# Shaping a minibinder against a DUF413 protein

The target is a DUF413 domain-containing protein, or possibly one domain of it. Its binding site combines loops bearing proline and aromatic side chains with charged and polar residues on nearby helices.

Target sequence: MATITRDQLIRKPFNDFRNYPYGFARSGDFSIRESDALTQYGCLISAMLDGQYVPTSAEDVALLAAARGENAPQTAVEKAWAKYQARINRPKVASMYGRGRVSDDSLDTDSSEDDVLVED

The starting minibinder, 84 residues long: GPLYVLRLADGEVYEFEDPADIVYAAYGYVRAAYPDFEVVADLDELEAELRYLIRNAEGDDELEDAREALRYFREVRRFLRALQ

The predicted pose of the binder on its target:
Amino acid sequence: MATITRDQLIRKPFNDFRNYPYGFARSGDFSIRESDALTQYGCLISAMLDGQYVPTSAEDVALLAAARGENAPQTAVEKAWAKYQARINRPKVASMYGRGRVSDDSLDTDSSEDDVLVED
Amino acid sequence: GPLYVLRLADGEVYEFEDPADIVYAAYGYVRAAYPDFEVVADLDELEAELRYLIRNAEGDDELEDAREALRYFREVRRFLRALQ
């Protein structure tokens, strides 16, 4: 039985040609470092999320937890993945209709951002 | 128009309608020194399409993008030849 290895997943460049037909670096959405992180680790992250690869190191366990949204991203790779996920999953048009009024008023910011006692 | 197909040895298949798009995708594998892909296309015809993009580019930005695609194509072709 063939088992996918971590080395195979790291060597395979990750892409998302549906959302980024020119790749991450040319998109304008990602820095060079972010693009490299996605390219190098995206296949590993996807395989862990799909259950096709079970993490064995603390680093990979943390990466999976961050990718699932269970923990705040800490490393450059975790942050790049979180940014990528936010970009491809953003509800664009329907969500913005309800927000246009807020943008016009611009000053109806409630006090929730002043509340520094909230952690996270 | 013809679809351009990038096939990986592990069975993944990607289809592109734009000749520059398959070149950028393939170059990503070349840059990573990842040899397990195939461009399923007549490479001479693909080059001709890229040269057509250069001839028909509108504005400096589009022209530079088309020239870059042709440069990347040459690197892809060189890489694939070295694997033979």
């Amino acid at each position: 039985m063939a088992t996918i290895t971590r080395d195979q997943l790291i060597r395979k460049p990750f892409n998302d040609f549906r959302n980024y037909p020119y790749g991450f670096a040319r998109s304008g959405d990602f820095s060079i470092r972010e693009s490299d992180a996605l390219t190098q680790y995206g296949c590993l992250i996807s395989a862990m999320l799909d259950g096709q690869y079970v993490p064995t190191s603390a680093e990979d366990v943390a990466l999976l937890a961050a990718a699932r949204g269970e923990n705040a991203p800490q490393t450059a790779v975790e942050k790049a993945w979180a940014k990528y996920q936010a970009r491809i999953n953003r509800p664009k048009v329907a969500s913005m209709y309800g927000r246009g009024r807020v943008s016009d008023d611009s000053l109806d910011t409630d006090s929730s951002e002043d509340d520094v006692l909230v952690e996270d | 128009g013809p679809l351009y197909v990038l096939r990986l040895a592990d069975g993944e298949v990607y289809e592109f309608e734009d000749p520059a798009d398959i070149v950028y995708a393939a170059y990503g594998y070349v840059r990573a020194a990842y040899p397990d892909f195939e461009v399923v296309a007549d490479l001479d015809e693909l080059e001709a399409e890229l040269r057509y993009l250069i001839r028909n580019a509108e504005g400096d930005d589009e022209l530079e993008d088309a020239r870059e695609a042709l440069r990347y194509f040459r690197e892809v072709r060189r890489f694939l030849r070295a694997l033979q």

Every structure and every effect on binding described here is computed, and none has been measured.

At the start, the binder's Tyr14, Phe16 and Ala25 gather around target Phe17, while its Tyr29, Ala32 and Tyr34 meet target Pro13. Binder Asp10 and Glu12 pair with target Lys12, and binder Glu68 with target Arg26. Each candidate is compared with the best design so far, called the parent sequence.

## The first and third helices

Asparagine in place of Tyr24, together with tryptophan in place of Asp65, has essentially no effect on predicted binding. On the binder's first helix, Asn24 still rests against target Tyr22 but trades packing on target Arg26 for a hydrogen bond. On the third, Trp65 only grazes Tyr22. The effects could be small or could cancel, and neither replacement is kept.

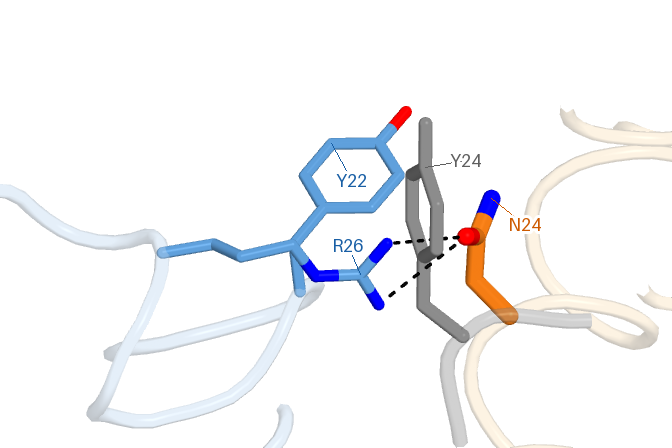
Asparagine in place of Tyr24 near target Tyr22 and Arg26, with the old side chain gray, the new one orange and target residues blue. Each close-up shows one of several predicted models, with close polar atoms joined by dashes; the description keeps to bonds found in a majority of the models.

If you put isoleucine in place of Asp65, predicted binding goes up. The aspartate has no steady target contact, whereas isoleucine brushes target Tyr22. A nonpolar group may be a better neighbor for that ring, though the contact is light. This becomes the parent sequence.

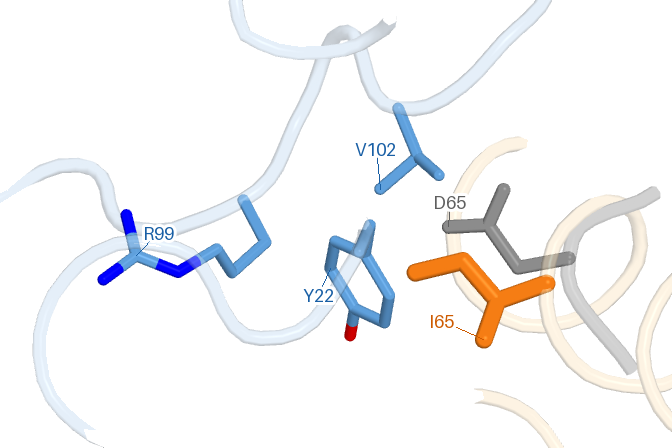
Isoleucine in place of Asp65, with the old binder laid onto the new pose, near target Tyr22, Arg99 and Val102.

Bearing arginine in place of Ala32 and aspartate in place of Glu64, the binder is predicted to bind more strongly. Arg32, on the first helix, retains alanine's contact with target Pro13, reaches target Thr39 and forms a salt bridge with target Asp36. Position 64 has no steady contact either way. Arginine's reach is a plausible cause, but the pose also shifts and neither replacement is tested alone. Both carry forward.

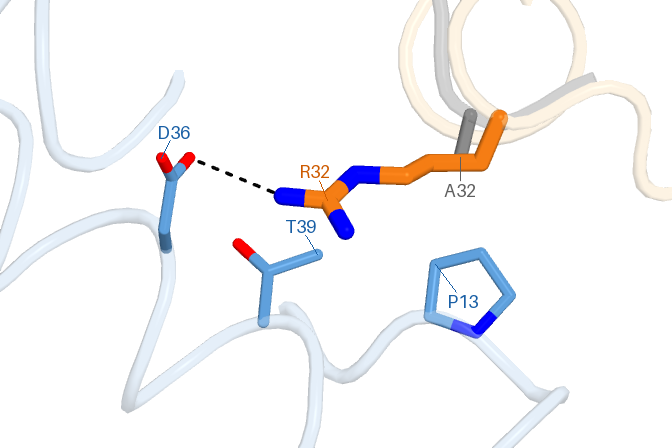
Arginine in place of Ala32, with target Pro13, Asp36 and Thr39.

## Around the target's loops

Valine in place of Ala25, with lysine in place of Tyr34, greatly weakens predicted binding. In the parent sequence, Ala25 sits against target Phe17, and the loop residue Tyr34 lies across target Arg11, Lys12 and Pro13. The candidate cannot be placed reliably on the target, so its contacts are unknown, and it is dropped.

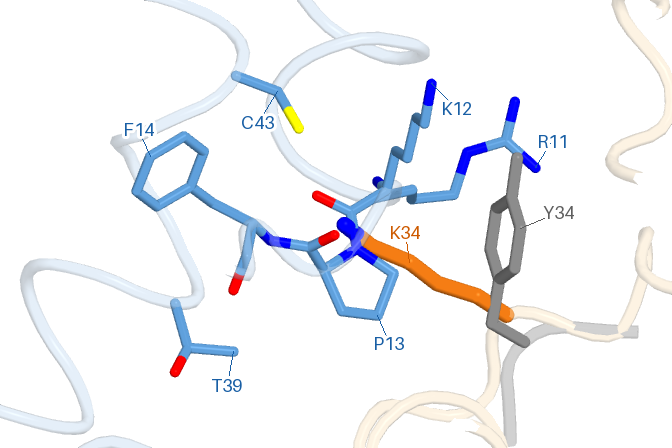
Lysine in place of Tyr34, laid onto the earlier design's pose, near target residues including Arg11, Lys12 and Pro13.

If you put alanine in place of Asp21, modelled binding goes up. This first-helix aspartate only skims target Pro21 and Tyr22, while alanine settles against Tyr22. Binder Asp18 also gains a hydrogen bond to Tyr22, and binder Ile65 now meets target Arg26. Removing a charge probably lets these surfaces fit more closely. Ala21 joins the parent sequence.

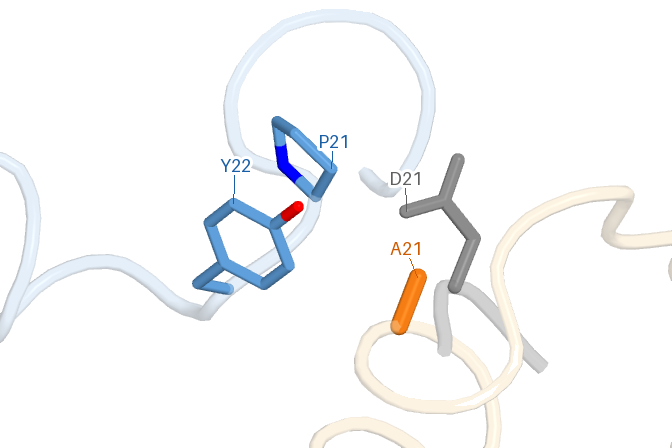
Alanine in place of Asp21, beside target Pro21 and Tyr22.

With phenylalanine in place of Tyr24, the binder is expected to bind less strongly. The ring still contacts target Tyr22 and Arg26, but without a hydroxyl it cannot hydrogen-bond to Arg26, and binder Ile65 loses that arginine too. A new hydrogen bond from binder Arg32 to the backbone of target Asp36 apparently does not compensate.

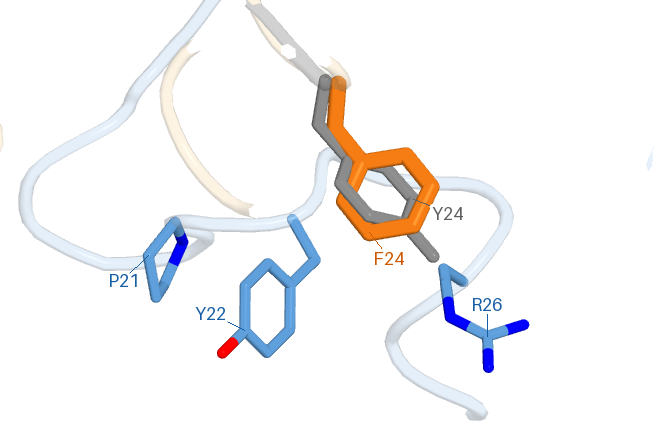
Phenylalanine in place of Tyr24, with target Pro21, Tyr22 and Arg26.

Valine in place of Ala25, now alone, sharply weakens predicted binding. Both side chains touch target Phe17, but binder Ile65 loses its contact with target Arg26. The likely problem is space: a branched side chain in a snug spot could displace the first helix.

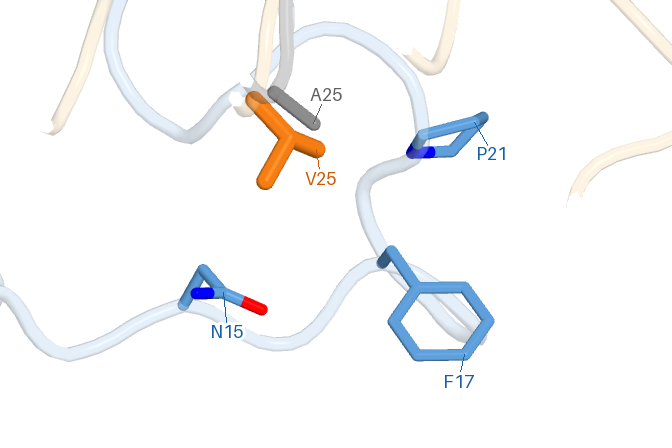
Valine in place of Ala25, among target Asn15, Phe17 and Pro21.

If you put leucine in place of Glu12 and valine in place of Ile65, computed binding goes down. On the binder's second strand, a salt bridge to target Lys12 gives way to a glancing touch. Val65 retains the contacts with target Tyr22 and Arg26. The lost charge pair is the more visible suspect, though the smaller valine may contribute.

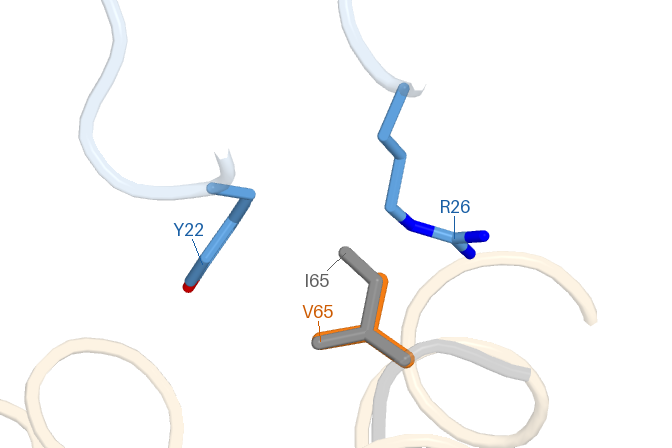
Valine in place of Ile65, beside target Tyr22 and Arg26.

Bearing glutamate in place of Gly28, the binder is predicted to bind far less strongly. Glycine, on the first helix, lies just within reach of target Pro13. Glutamate makes only marginal contact with target Pro13, Asn15 and Thr39, and binder Ile65 parts from target Arg26. This suggests a poor fit for a long, charged side chain without a partner.

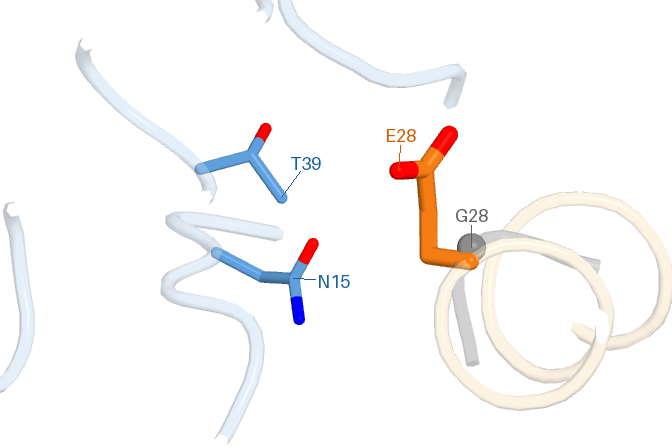
Glutamate in place of Gly28, near target Asn15 and Thr39.

Isoleucine in place of Tyr24 weakens modelled binding. It keeps target Tyr22 but gives up both the packing and the hydrogen bond with target Arg26, although binder Glu68 now leans on that arginine. Together with the phenylalanine result, this suggests that a polar tip is useful here. Tyr24 stays.

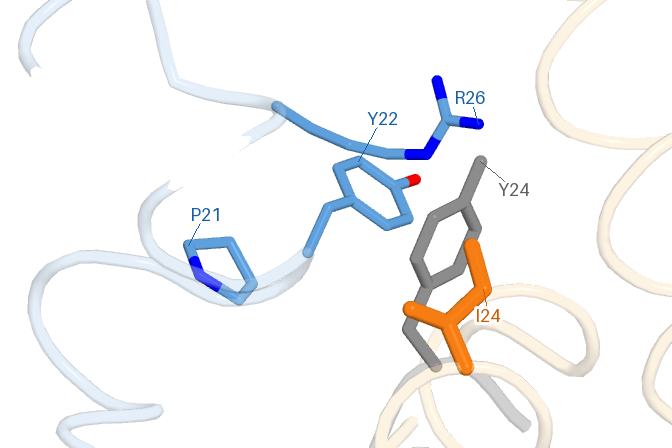
Isoleucine in place of Tyr24, with target Pro21, Tyr22 and Arg26.

## Along the first helix and its flanks

If you put aspartate in place of Glu17, predicted binding stays put. Neither acid makes steady contact with the target from this binder loop, and the parent sequence is unchanged.

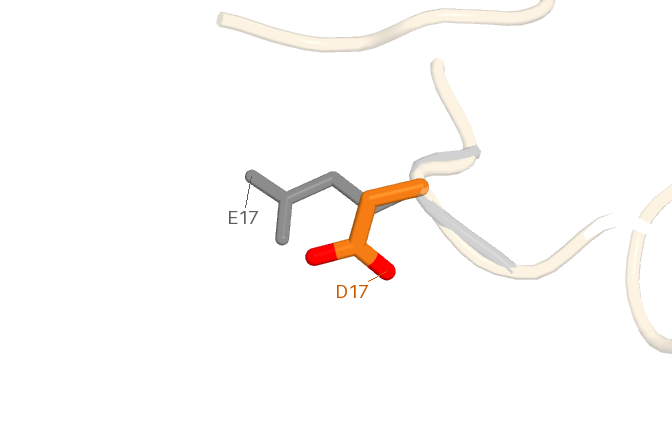
Aspartate in place of Glu17, with no target residue close enough to draw.

With histidine in place of Arg32, the binder has about the same predicted strength. Both lie against target Pro13 and Thr39, and the current parent sequence already lacks the salt bridge to target Asp36. Packing may therefore matter more here than charge. Arginine is retained.

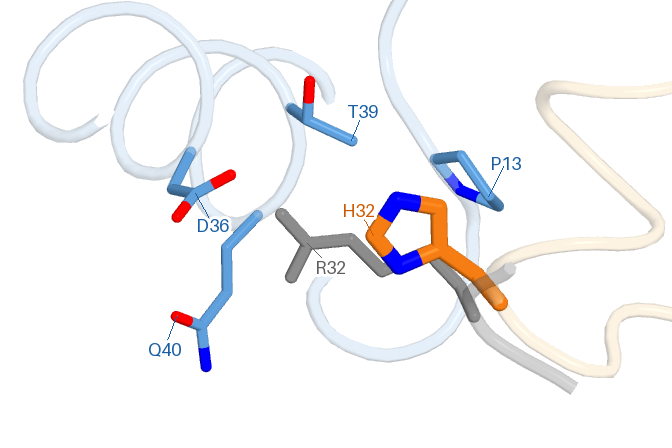
Histidine in place of Arg32, with target Pro13, Asp36, Thr39 and Gln40.

Arginine in place of Ala21, with methionine in place of Asp61, weakens computed binding. Arg21 adds target Pro21 to the existing Tyr22 contact. On the third helix, Asp61 forms a salt bridge with target Arg26, whereas methionine finds no steady partner and binder Asp64 takes up the pairing. Either the bulk and charge at 21 or the missing acid at 61 could be responsible.

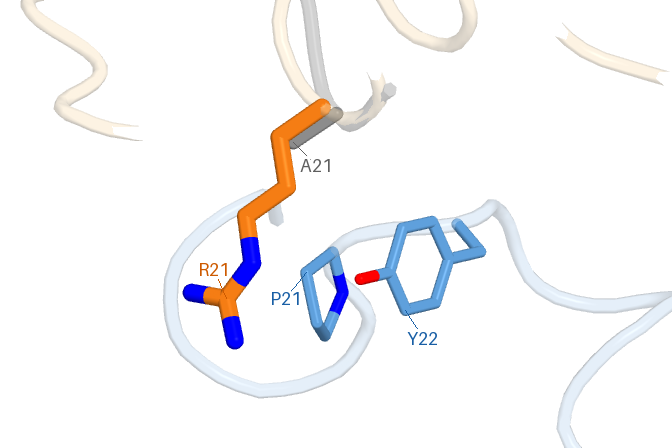
Arginine in place of Ala21, beside target Pro21 and Tyr22.

If you put phenylalanine in place of Tyr29 and leucine in place of Arg32, predicted binding drops steeply. Both first-helix positions still touch target Pro13, but 29 loses its hydrogen bond to target Asn15 and 32 no longer reaches target Thr39. Covering the proline with nonpolar groups seems insufficient, though the two losses cannot be separated.

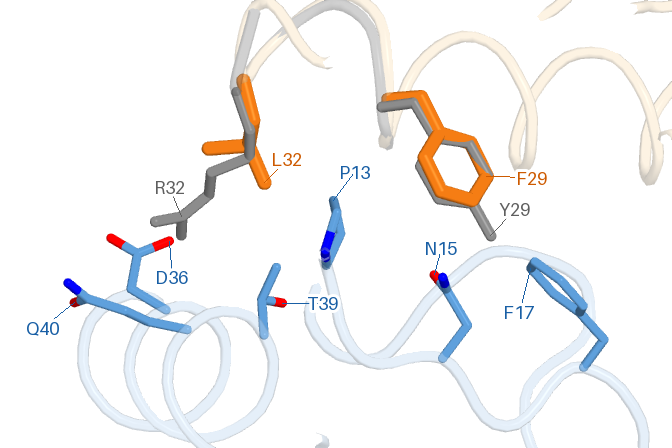
Phenylalanine in place of Tyr29 and leucine in place of Arg32, near target residues including Pro13, Asn15 and Thr39.

## Facing target Tyr22, Arg26 and Asn15

Bearing glutamine in place of Ile65, the binder is expected to bind much less strongly. Isoleucine nestles against target Tyr22 and Arg26, while glutamine hardly engages either. As with the original aspartate, a polar group appears ill suited to the ring and the arginine's hydrocarbon stem.

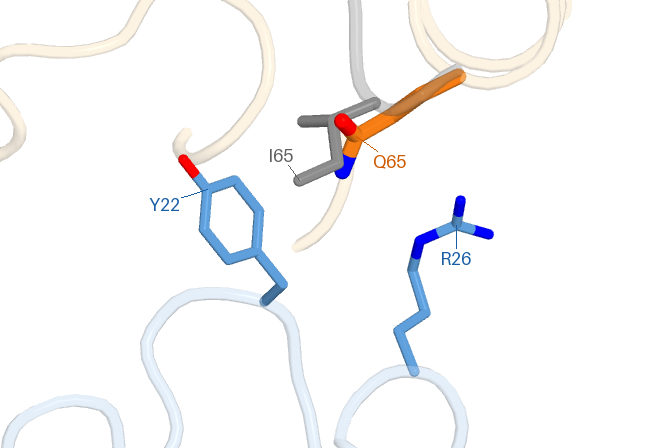
Glutamine in place of Ile65, beside target Tyr22 and Arg26.

Serine in place of Gly28, with glutamate in place of Asp61, improves predicted binding. Where glycine merely grazes target Pro13, serine hydrogen-bonds to target Asn15, and it is presumably small enough to fit where glutamate fares badly. Position 61 keeps its salt bridge to target Arg26. Both replacements enter the parent sequence.

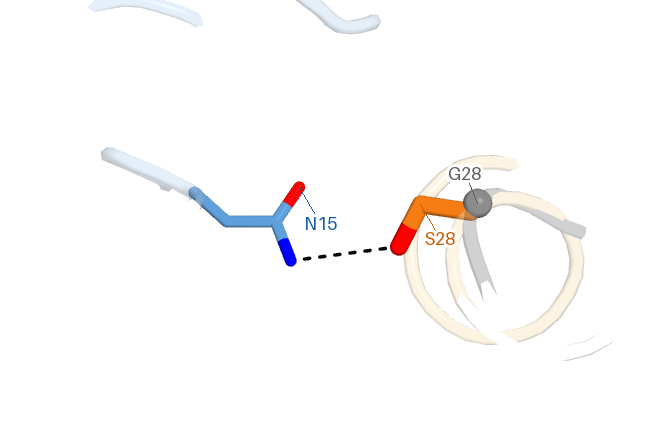
Serine in place of Gly28, beside target Asn15.

If you put tyrosine in place of both Asp18 and Glu61, modelled binding goes down. The loop aspartate's hydrogen bond and packing with target Tyr22 dwindle to a faint touch. Tyr61 only skims target Tyr22 and Arg26, forfeiting the salt bridge. These losses seem to outweigh a regained hydrogen bond from binder Tyr24 to Arg26 and a salt bridge from binder Arg32 to target Asp36.

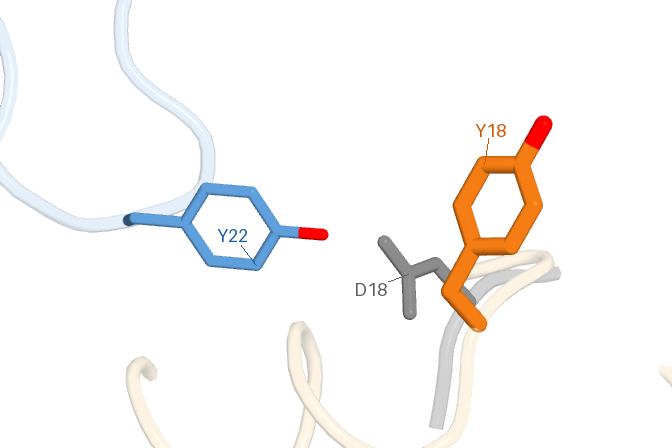
Tyrosine in place of Asp18, beside target Tyr22.

With aspartate in place of Glu61, the binder's predicted strength is about unchanged. Either acid pairs with target Arg26, and binder Tyr24 regains its hydrogen bond there without evident benefit. Glu61 stays, but this reversal points to Ser28 as the source of the earlier gain.

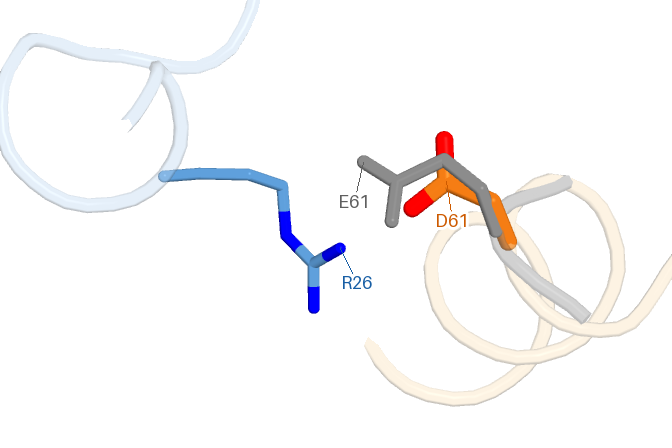
Aspartate in place of Glu61, beside target Arg26.

## The whole interface

The best design carries Ala21, Ser28, Arg32, Glu61, Asp64 and Ile65, and is predicted to bind far better than the start.

Its sequence: GPLYVLRLADGEVYEFEDPAAIVYAAYSYVRRAYPDFEVVADLDELEAELRYLIRNAEGDEELDIAREALRYFREVRRFLRALQ

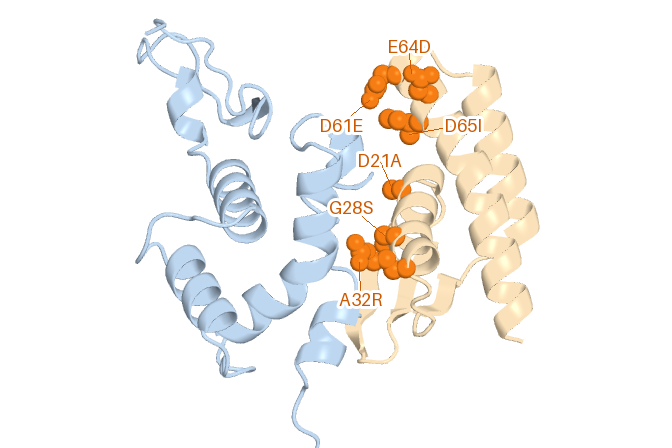
The final complex, with the target pale blue, the binder pale orange and side chains that differ from the start as orange spheres.

The predictions favor a first helix with small side chains against the target's loops: alanine at 21 for target Tyr22, alanine at 25 for target Phe17, and serine at 28 for target Asn15. Binder aromatics at 14, 16, 29 and 34 cover target Phe17 and Pro13, with Tyr29 also bonding to Asn15. Tyrosine is preferred at 24, and position 32 accepts arginine or histidine, both of which reach target Thr39.

Around this center, they favor isoleucine at 65 against target Tyr22 and Arg26. The best design also keeps Asp18 bonded to Tyr22, acids at 10 and 12 facing target Lys12, and acids at 61 and 68 facing Arg26, although their individual contributions are not isolated. The clearest things to avoid are valine at 25, glutamate at 28 and a polar side chain at 65, and trading hydrogen bonds or salt bridges for nonpolar contact generally fares poorly too.